A tryptophan in the loop between two helices marked one end of the binding site on this bacterial ESAT-6-like protein, and a largely hydrophobic strip ran from it along the helices. The starting design was a three-helix minibinder of 77 residues. Every structure and binding outcome here was computed, and none was measured.

Target sequence: MASGQIRMTPDTMRTRAGEYRTESENVQGVIEKMDSLLETLLTEWEGSASEAYANKFNELRPSFVAAKELIDDIATALDKTAEAVEVTDNQIASQFSM

Starting design: ALSRRERKRRLRAALEAVEKFADEMDLDALEEEILADSGSGGSSPAPSPAFERFKREFKALLRKLIKPLRRMLEELE

Co-folded model of the target and the binder:
Amino acid sequence: MASGQIRMTPDTMRTRAGEYRTESENVQGVIEKMDSLLETLLTEWEGSASEAYANKFNELRPSFVAAKELIDDIATALDKTAEAVEVTDNQIASQFSM
Amino acid sequence: ALSRRERKRRLRAALEAVEKFADEMDLDALEEEILADSGSGGSSPAPSPAFERFKREFKALLRKLIKPLRRMLEELE
Repeated sequence: MASGQIRMTPDTMRTRAGEYRTESENVQGVIEKMDSLLETLLTEWEGSASEAYANKFNELRPSFVAAKELIDDIATALDKTAEAVEVTDNQIASQFSM
Repeated sequence: ALSRRERKRRLRAALEAVEKFADEMDLDALEEEILADSGSGGSSPAPSPAFERFKREFKALLRKLIKPLRRMLEELE
């Protein structure tokens, strides 16, 4: 019996990729909602304190967008891995008349 | 195409940035600064229901940003 790391099937990899894409969409939605709340902050409580807070967030916002894009990249990599595993498994099966 | 090590590093950097923002840019401190700047007219500032809603919603969004980033970083090792 093999021990060690968990082995994922292509179907499990694709399910995990979908979960990552859902997380990515949630992160994007969170960023957009933060944008809207900060617009409310600047409109309802005008002043240097509100502007400094919003400016600090906007300095960091590109890092949050990059993280969202990275999550999408991980999901794509999982889909490509699942496809590669299926191709390899089919080749092995056809060679041994399984 | 980014390597696994580079993906992990960028995800960690994003998580650290949002956690630092949350720690350093406290919404309660922001409220106190806003009230002091506005010259609210009283001897002590009073909480605004609208600002309390803003604080709750923004804090909730920060958690919704931090939690998945932390989870995914752990899954990458």

Each design added mutations to the working design, the best one up to that point. Mutations always refer to binder residues.

## Design 1: positions 48, 57 and 58

S48→T, E57→D and F58→V yielded a looser predicted binder than the starting design. In helix 3, F58 had packed against target M34, L37, L38 and Y53, a patch the short valine hardly reached. D57 settled against target L37, while T48, in a loop, made no lasting contact. Lost packing was a plausible cause, though no mutation was tested alone.

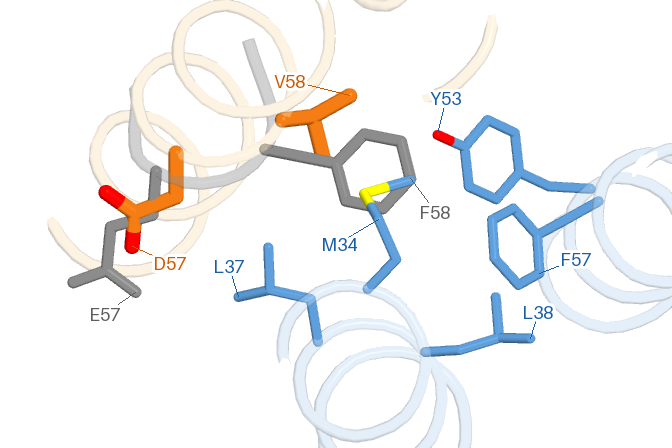
F58→V and E57→D near target M34, L37, L38 and Y53, with old side chains gray, new ones orange and target residues blue. Only one of the repeated predictions is pictured each time, with dashes for its possible hydrogen bonds; some don't hold up in repeat predictions, and the text doesn't count them.

## Design 2: positions 7, 27 and 65

With R7→L, L27→Y and L65→V present, the modelled hold on the target loosened sharply. Leucine in helix 1 could not keep the salt bridge from R7 to target D73. Y27 added a hydrogen bond to target Y53, and V65 touched target V30 and F64, but the binder's M25 lost its contacts with target K56 and its backbone hydrogen bond to target Y53.

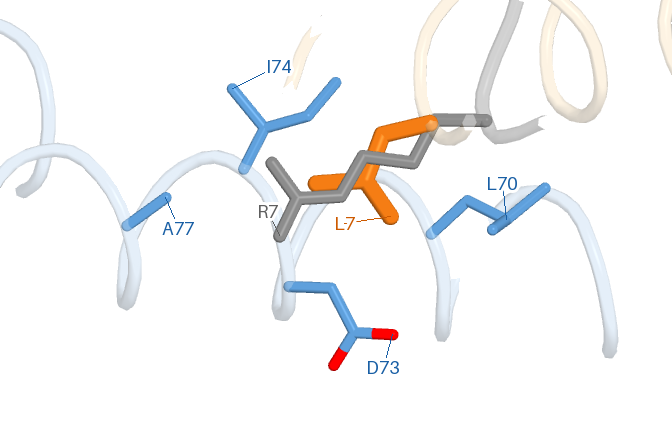
R7→L beside target L70, D73 and I74.

## Design 3: positions 27, 51 and 75

Relative to the working design, L27→I, F51→K and E75→I were predicted to disfavor complex formation. Isoleucine at 75 still touched target Y20 but gave up glutamate's hydrogen bond to it and the salt bridge to target R16. Both I27 and K51 lay against target W45, yet the binder's I34 lost that ring, suggesting a rearranged fit around the loop.

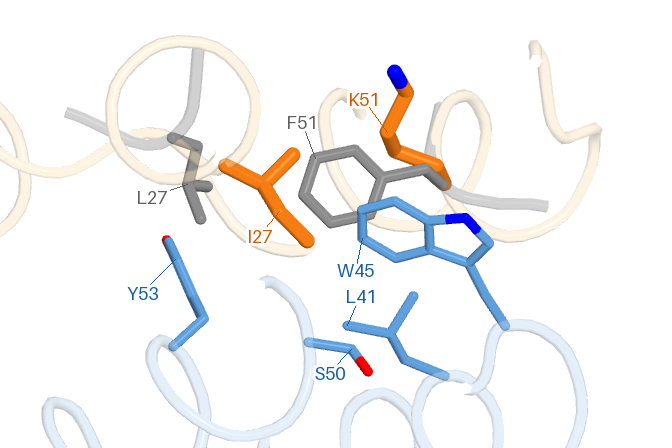
L27→I and F51→K near target W45 and Y53, with the old binder laid onto the new pose.

## Design 4: positions 17, 58 and 61

After A17→L, F58→Q and L61→G, the binder was expected to hold on about as tightly as before, and the mutations were not kept. Glycine gave up leucine's packing on target V30, K33, M34 and L37. Meanwhile L17 reached target L60, and Q58 exchanged broad hydrophobic contact for a hydrogen bond to target Y53. Gains and losses may have cancelled.

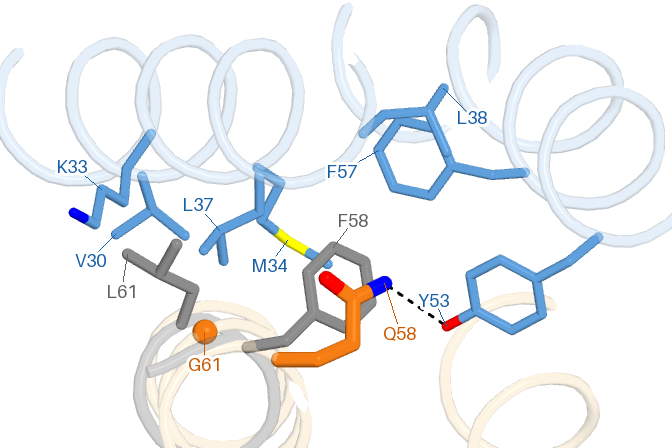
F58→Q and L61→G facing target V30, M34, L37 and Y53.

## Design 5: positions 7, 54 and 58

The variant with R7→W, F54→M and F58→R bound less strongly in the prediction. W7 spread over target L70, I74 and A77 at the price of the salt bridge. M54 lost phenylalanine's contact with target W45. R58 put a charge beside target L37 and Y53 without forming a hydrogen bond, probably a poor trade on this greasy surface.

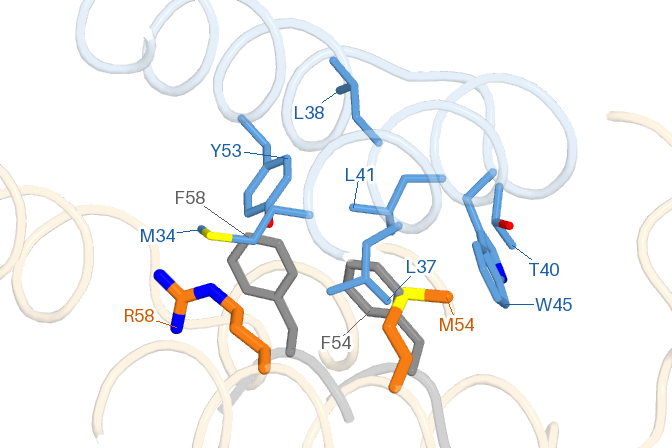
F58→R and F54→M near target L37, L41, W45 and Y53.

## Design 6: positions 51, 65 and 71

The binder with F51→L, L65→A and R71→E fell far short of the working design in predicted binding, and could not be placed reliably on the target. The old contacts offered clues: F51 had rested on target W45, L65 on target F64, and R71 had paired with target E23. Two hydrophobic side chains shrank, and an attraction potentially became a repulsion.

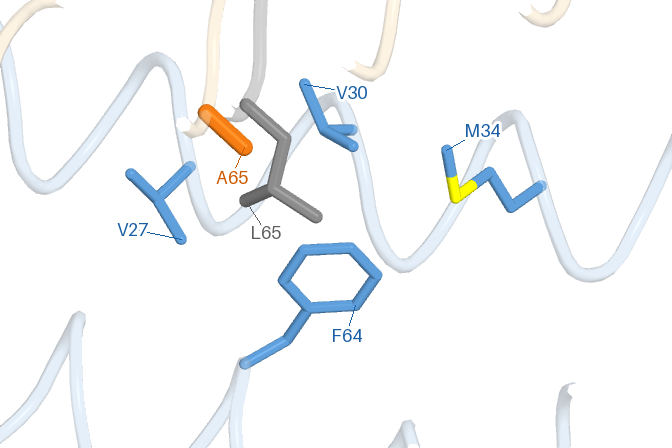
L65→A near target V27, V30, M34 and F64.

## Design 7: positions 37, 38 and 50

D37→E, S38→N and A50→R yielded a tighter predicted binder, which became the working design. In helix 2, D37 had only grazed target S48 and A49. Glutamate, one carbon longer, hydrogen-bonded to both backbones and to the serine side chain. R50 kept alanine's contact with target W45 and added a salt bridge to target E44, while N38 had no stable contact in this model. The new polar links around the loop probably explained the gain.

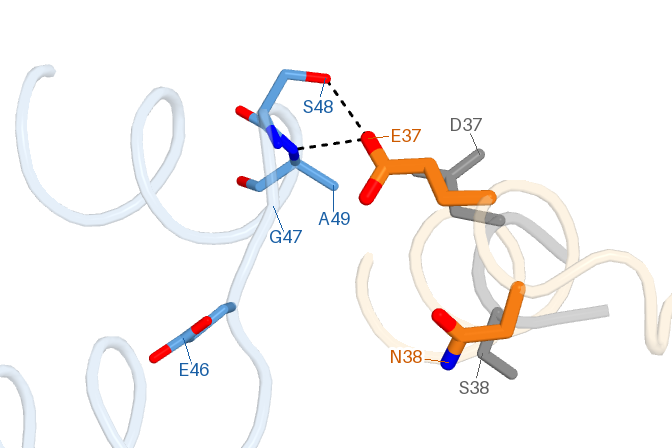
D37→E and S38→N beside target E46, G47, S48 and A49.

## Design 8: positions 21, 37 and 62

With F21→I, E37→Y and L62→W in place, the predicted hold loosened. The ring of F21 in helix 1 had spanned target Y53, K56, F57 and L60, whereas isoleucine reached only L60. Y37 lay against target G47 without glutamate's hydrogen bonds. W62 moved from target M34 to L60 and F64, apparently too little compensation.

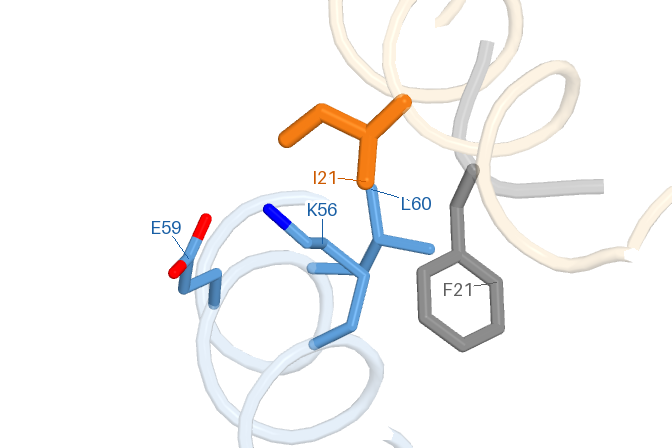
F21→I near target K56 and L60, with the old binder laid onto the new pose.

## Design 9: positions 14, 58 and 65

Relative to the working design, A14→Y, F58→N and L65→F were predicted to favor complex formation, and all were carried forward. Where alanine had scarcely reached the target, Y14 covered its S63, A66, A67 and L70. F65 extended leucine's contact with target F64 to V27 and A67, so both rings plausibly filled unused space beside small residues. N58 gave up phenylalanine's packing but hydrogen-bonded to target Y53, as glutamine had. The individual contributions remained unresolved.

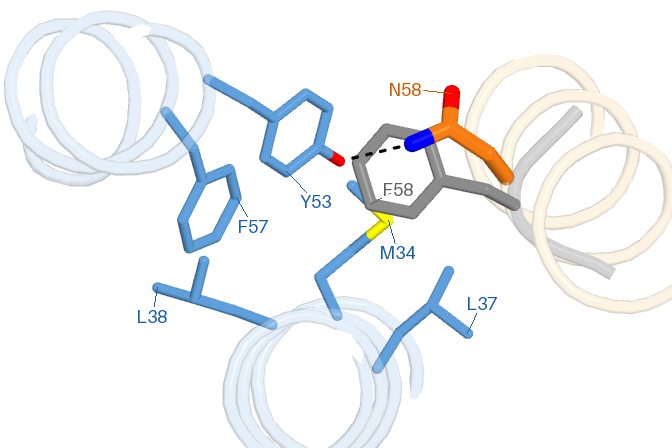
F58→N near target M34, L37, L38 and Y53.

## Design 10: positions 54, 72 and 75

After F54→W, M72→V and E75→A, the modelled binder held on more loosely. W54 kept phenylalanine's contacts with target L37, L41 and Y53, added T40 and W45, and hydrogen-bonded to the backbone of L37. V72 retained methionine's partners, and A75 approached target R16 and Y20. Despite small losses elsewhere, the contacts did not readily explain the decline.

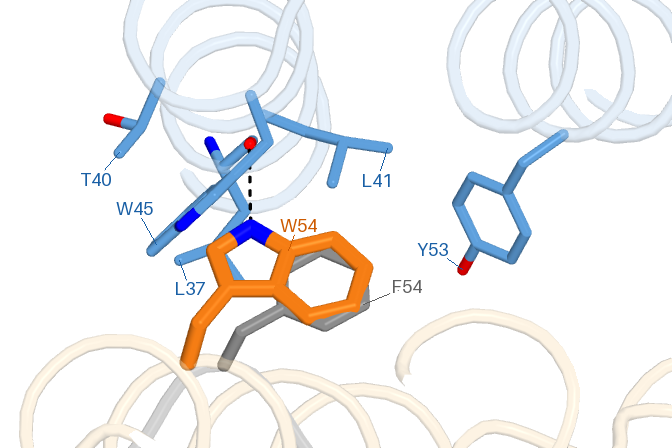
F54→W among target L37, T40, L41, W45 and Y53.

## Design 11: positions 41, 54 and 72

The variant with G41→R, F54→W and M72→V was also computed to bind less strongly. Loop position 41 stayed clear of the target, and W54 repeated its contacts. This time V72 touched only target Y20, losing E23 and I71. The shared pair of mutations thus looked suspect, though neither could be singled out.

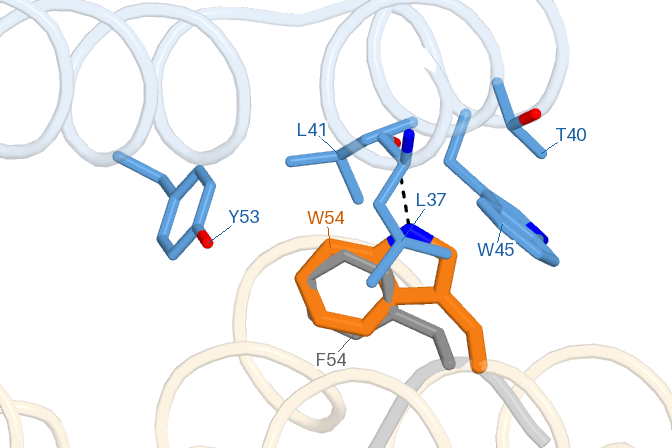
F54→W beside target L37, L41, W45 and Y53.

## Design 12: positions 25, 50 and 65

The binder with M25→E, R50→Q and F65→E badly underperformed the working design in the prediction, with no trustworthy pose. M25 had packed on target Y53 and K56, and F65 on target V27, F64 and A67. Burying carboxylates there would probably be costly, and glutamine could not preserve the salt bridge to target E44.

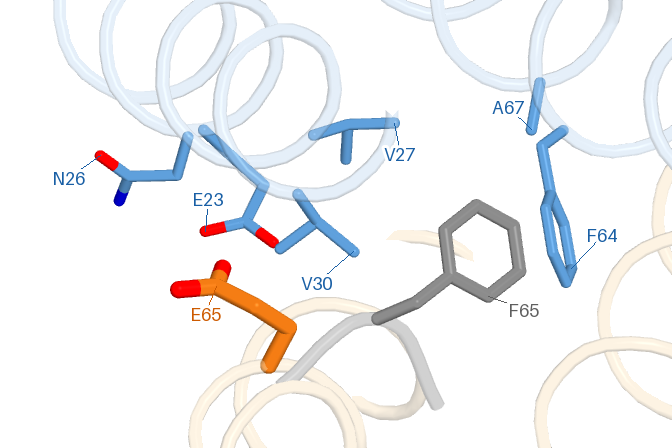
F65→E near target V27, V30, F64 and A67.

## Design 13: positions 7, 37 and 58

R7→A, E37→K and N58→D yielded a looser predicted binder. Alanine largely withdrew from target L70 and I74. Lysine, a hydrogen-bond donor, could not accept bonds from target S48 and A49 as glutamate had, and turned to the backbone of target E46. D58 kept the bond to target Y53 but brought a charge near hydrophobic residues.

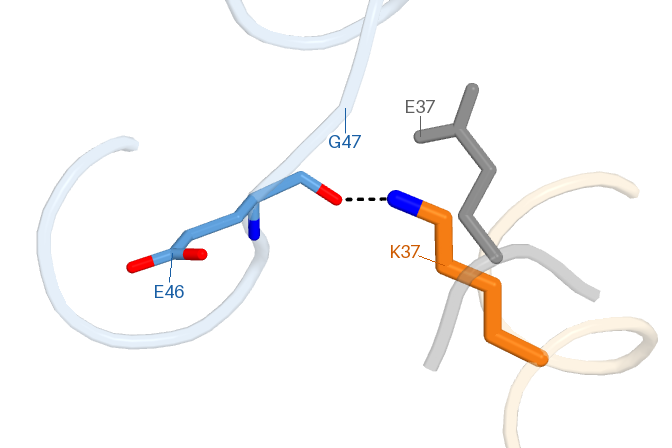
E37→K beside target E46 and G47, with the old binder laid onto the new pose.

## Design 14: positions 7, 11 and 68

With R7→L, L11→K and P68→K present, the expected hold weakened greatly and no dependable complex emerged. L11 had nestled against target A67, L70 and I71, an unlikely home for a charged lysine. R7 had lain on target L70 and I74, while P68 had only brushed the target. R7→L had also featured in the steep drop of design 2, so the blame could not be assigned.

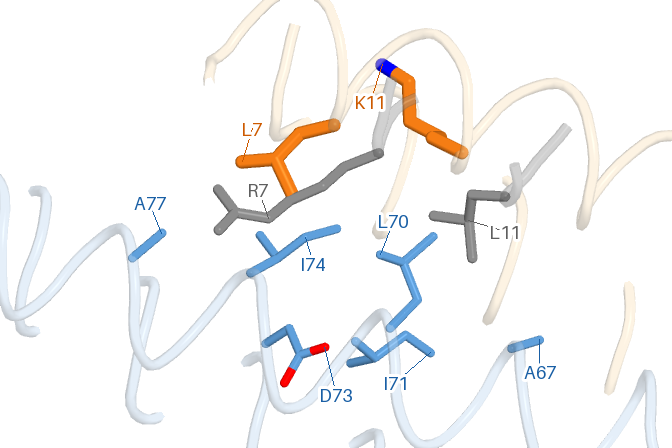
L11→K and R7→L near target A67, L70, I71 and I74.

## Design 15: positions 25, 37 and 54

Relative to the working design, M25→D, E37→Y and F54→Y were predicted to strongly disfavor complex formation, leaving the pose uncertain. An acid again replaced the methionine that had covered target Y53 and K56, and tyrosine again displaced the glutamate bonded to target S48 and A49. Y54 may also have pushed a hydroxyl against target L37 and L41.

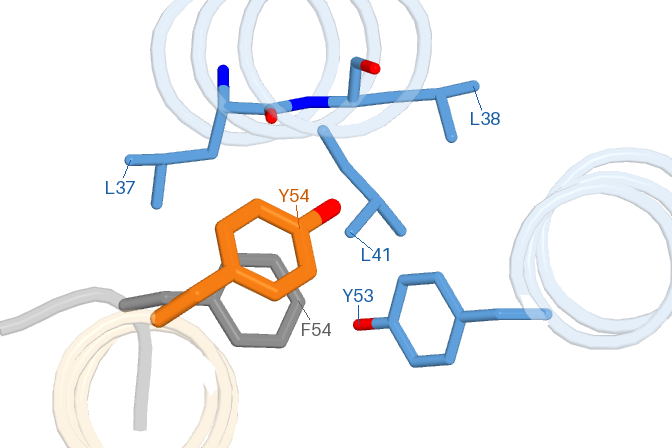
F54→Y near target L37, L38, L41 and Y53.

## Design 16: positions 18, 54 and 72

After V18→A, F54→W and M72→I, the modelled binder held on about as tightly as the working design, which stayed in place. A18 kept target F64 but lost L60. W54 made its earlier contacts, and I72 packed on target Y20 and I71. Tryptophan was therefore tolerable here, hinting that valine at 72 had contributed to the earlier declines.

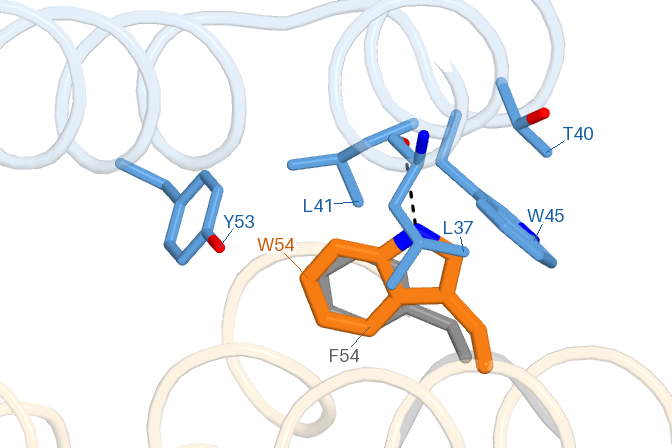
F54→W against target L37, T40, L41, W45 and Y53.

## Design 17: positions 11, 34 and 61

The variant with L11→F, I34→L and L61→I was predicted to bind less strongly. F11 shifted from target A67 toward I74, and the neighboring binder residue R7 lost target L70, perhaps through crowding. L34 added target A49 and S50 to its contact with W45, and I61 kept leucine's partners. The contacts gave no clear cause.

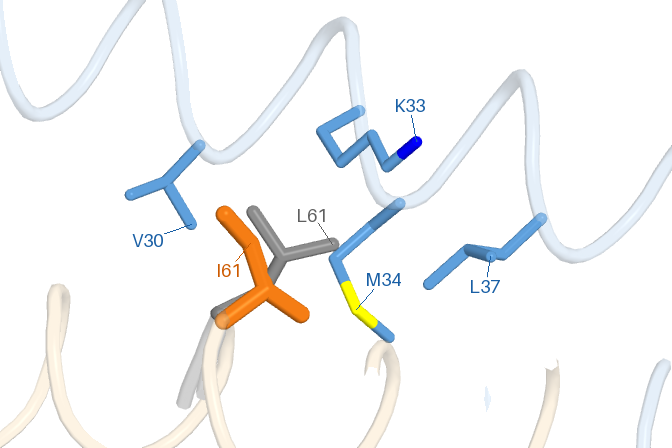
L61→I facing target V30, K33, M34 and L37.

## Design 18: positions 57, 65 and 75

The binder with E57→I, F65→M and E75→Y matched the working design in predicted binding and was not adopted. I57 touched target L37 as glutamate had, and Y75 packed on target R16 and Y20. M65 kept target V27 and F64 while swapping A67 for V30, suggesting that a long, flexible hydrophobic chain could stand in for the ring.

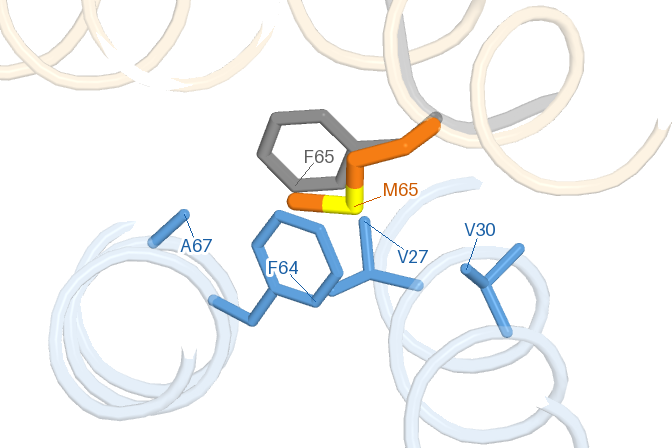
F65→M among target V27, V30, F64 and A67.

## Design 19: positions 11, 14 and 77

L11→I, Y14→W and E77→D yielded a far looser predicted binder. I11 retained target L70 but lost A67 and I71, perhaps because isoleucine branches closer to the backbone. W14 covered the same target residues as tyrosine, and the binder's terminal residue stayed out of contact. These modest changes did not fully explain so large a drop.

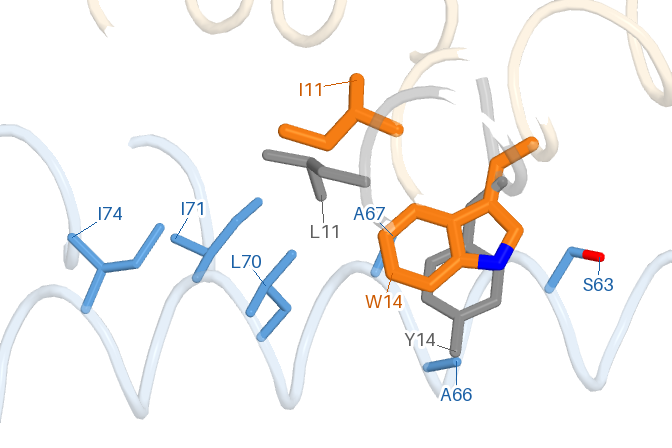
Y14→W and L11→I along target S63, A66, A67, L70 and I71.

## The overall best design

Design 9 was the best, combining D37→E, S38→N and A50→R with A14→Y, F58→N and L65→F. Its interface was confidently modelled, and its predicted binding far exceeded that of the start.

Final design: ALSRRERKRRLRAYLEAVEKFADEMDLDALEEEILAENGSGGSSPAPSPRFERFKRENKALLRKFIKPLRRMLEELE

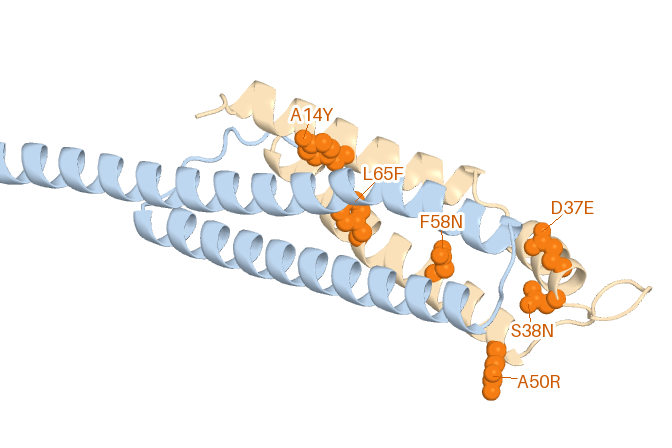
The whole final complex, with the target pale blue, the binder pale orange and side chains that differ from the start as orange spheres.

## What the target wanted

The predictions favored hydrophobic cover along the target helices, although mutations were always grouped and single preferences remained inferences. On helix 1 of the binder, that meant leucine at 11 and tyrosine at 14 over target A67 and L70, and phenylalanine at 21 over target Y53 to L60, followed by methionine at 25. On helix 3, it meant phenylalanine or possibly tryptophan at 54 against target L37 and L41, phenylalanine or methionine at 65 against target V27 and F64, and methionine or isoleucine at 72 against target Y20 and I71.

Around the target's loop, the predictions favored I34 and F51 of the binder on target W45, glutamate at 37 bonded to target S48 and A49, and arginine at 50 paired with target E44. At 58, a neutral amide bonded to target Y53 was acceptable.

The changes to avoid were those seen only in designs with weaker predicted binding: charges at binder positions 11, 25, 58 or 65, smaller side chains at 21, valine or alanine at 65, valine at 72, and the tested replacements of R7, L11 or E37. Extra contacts alone did not guarantee a better prediction.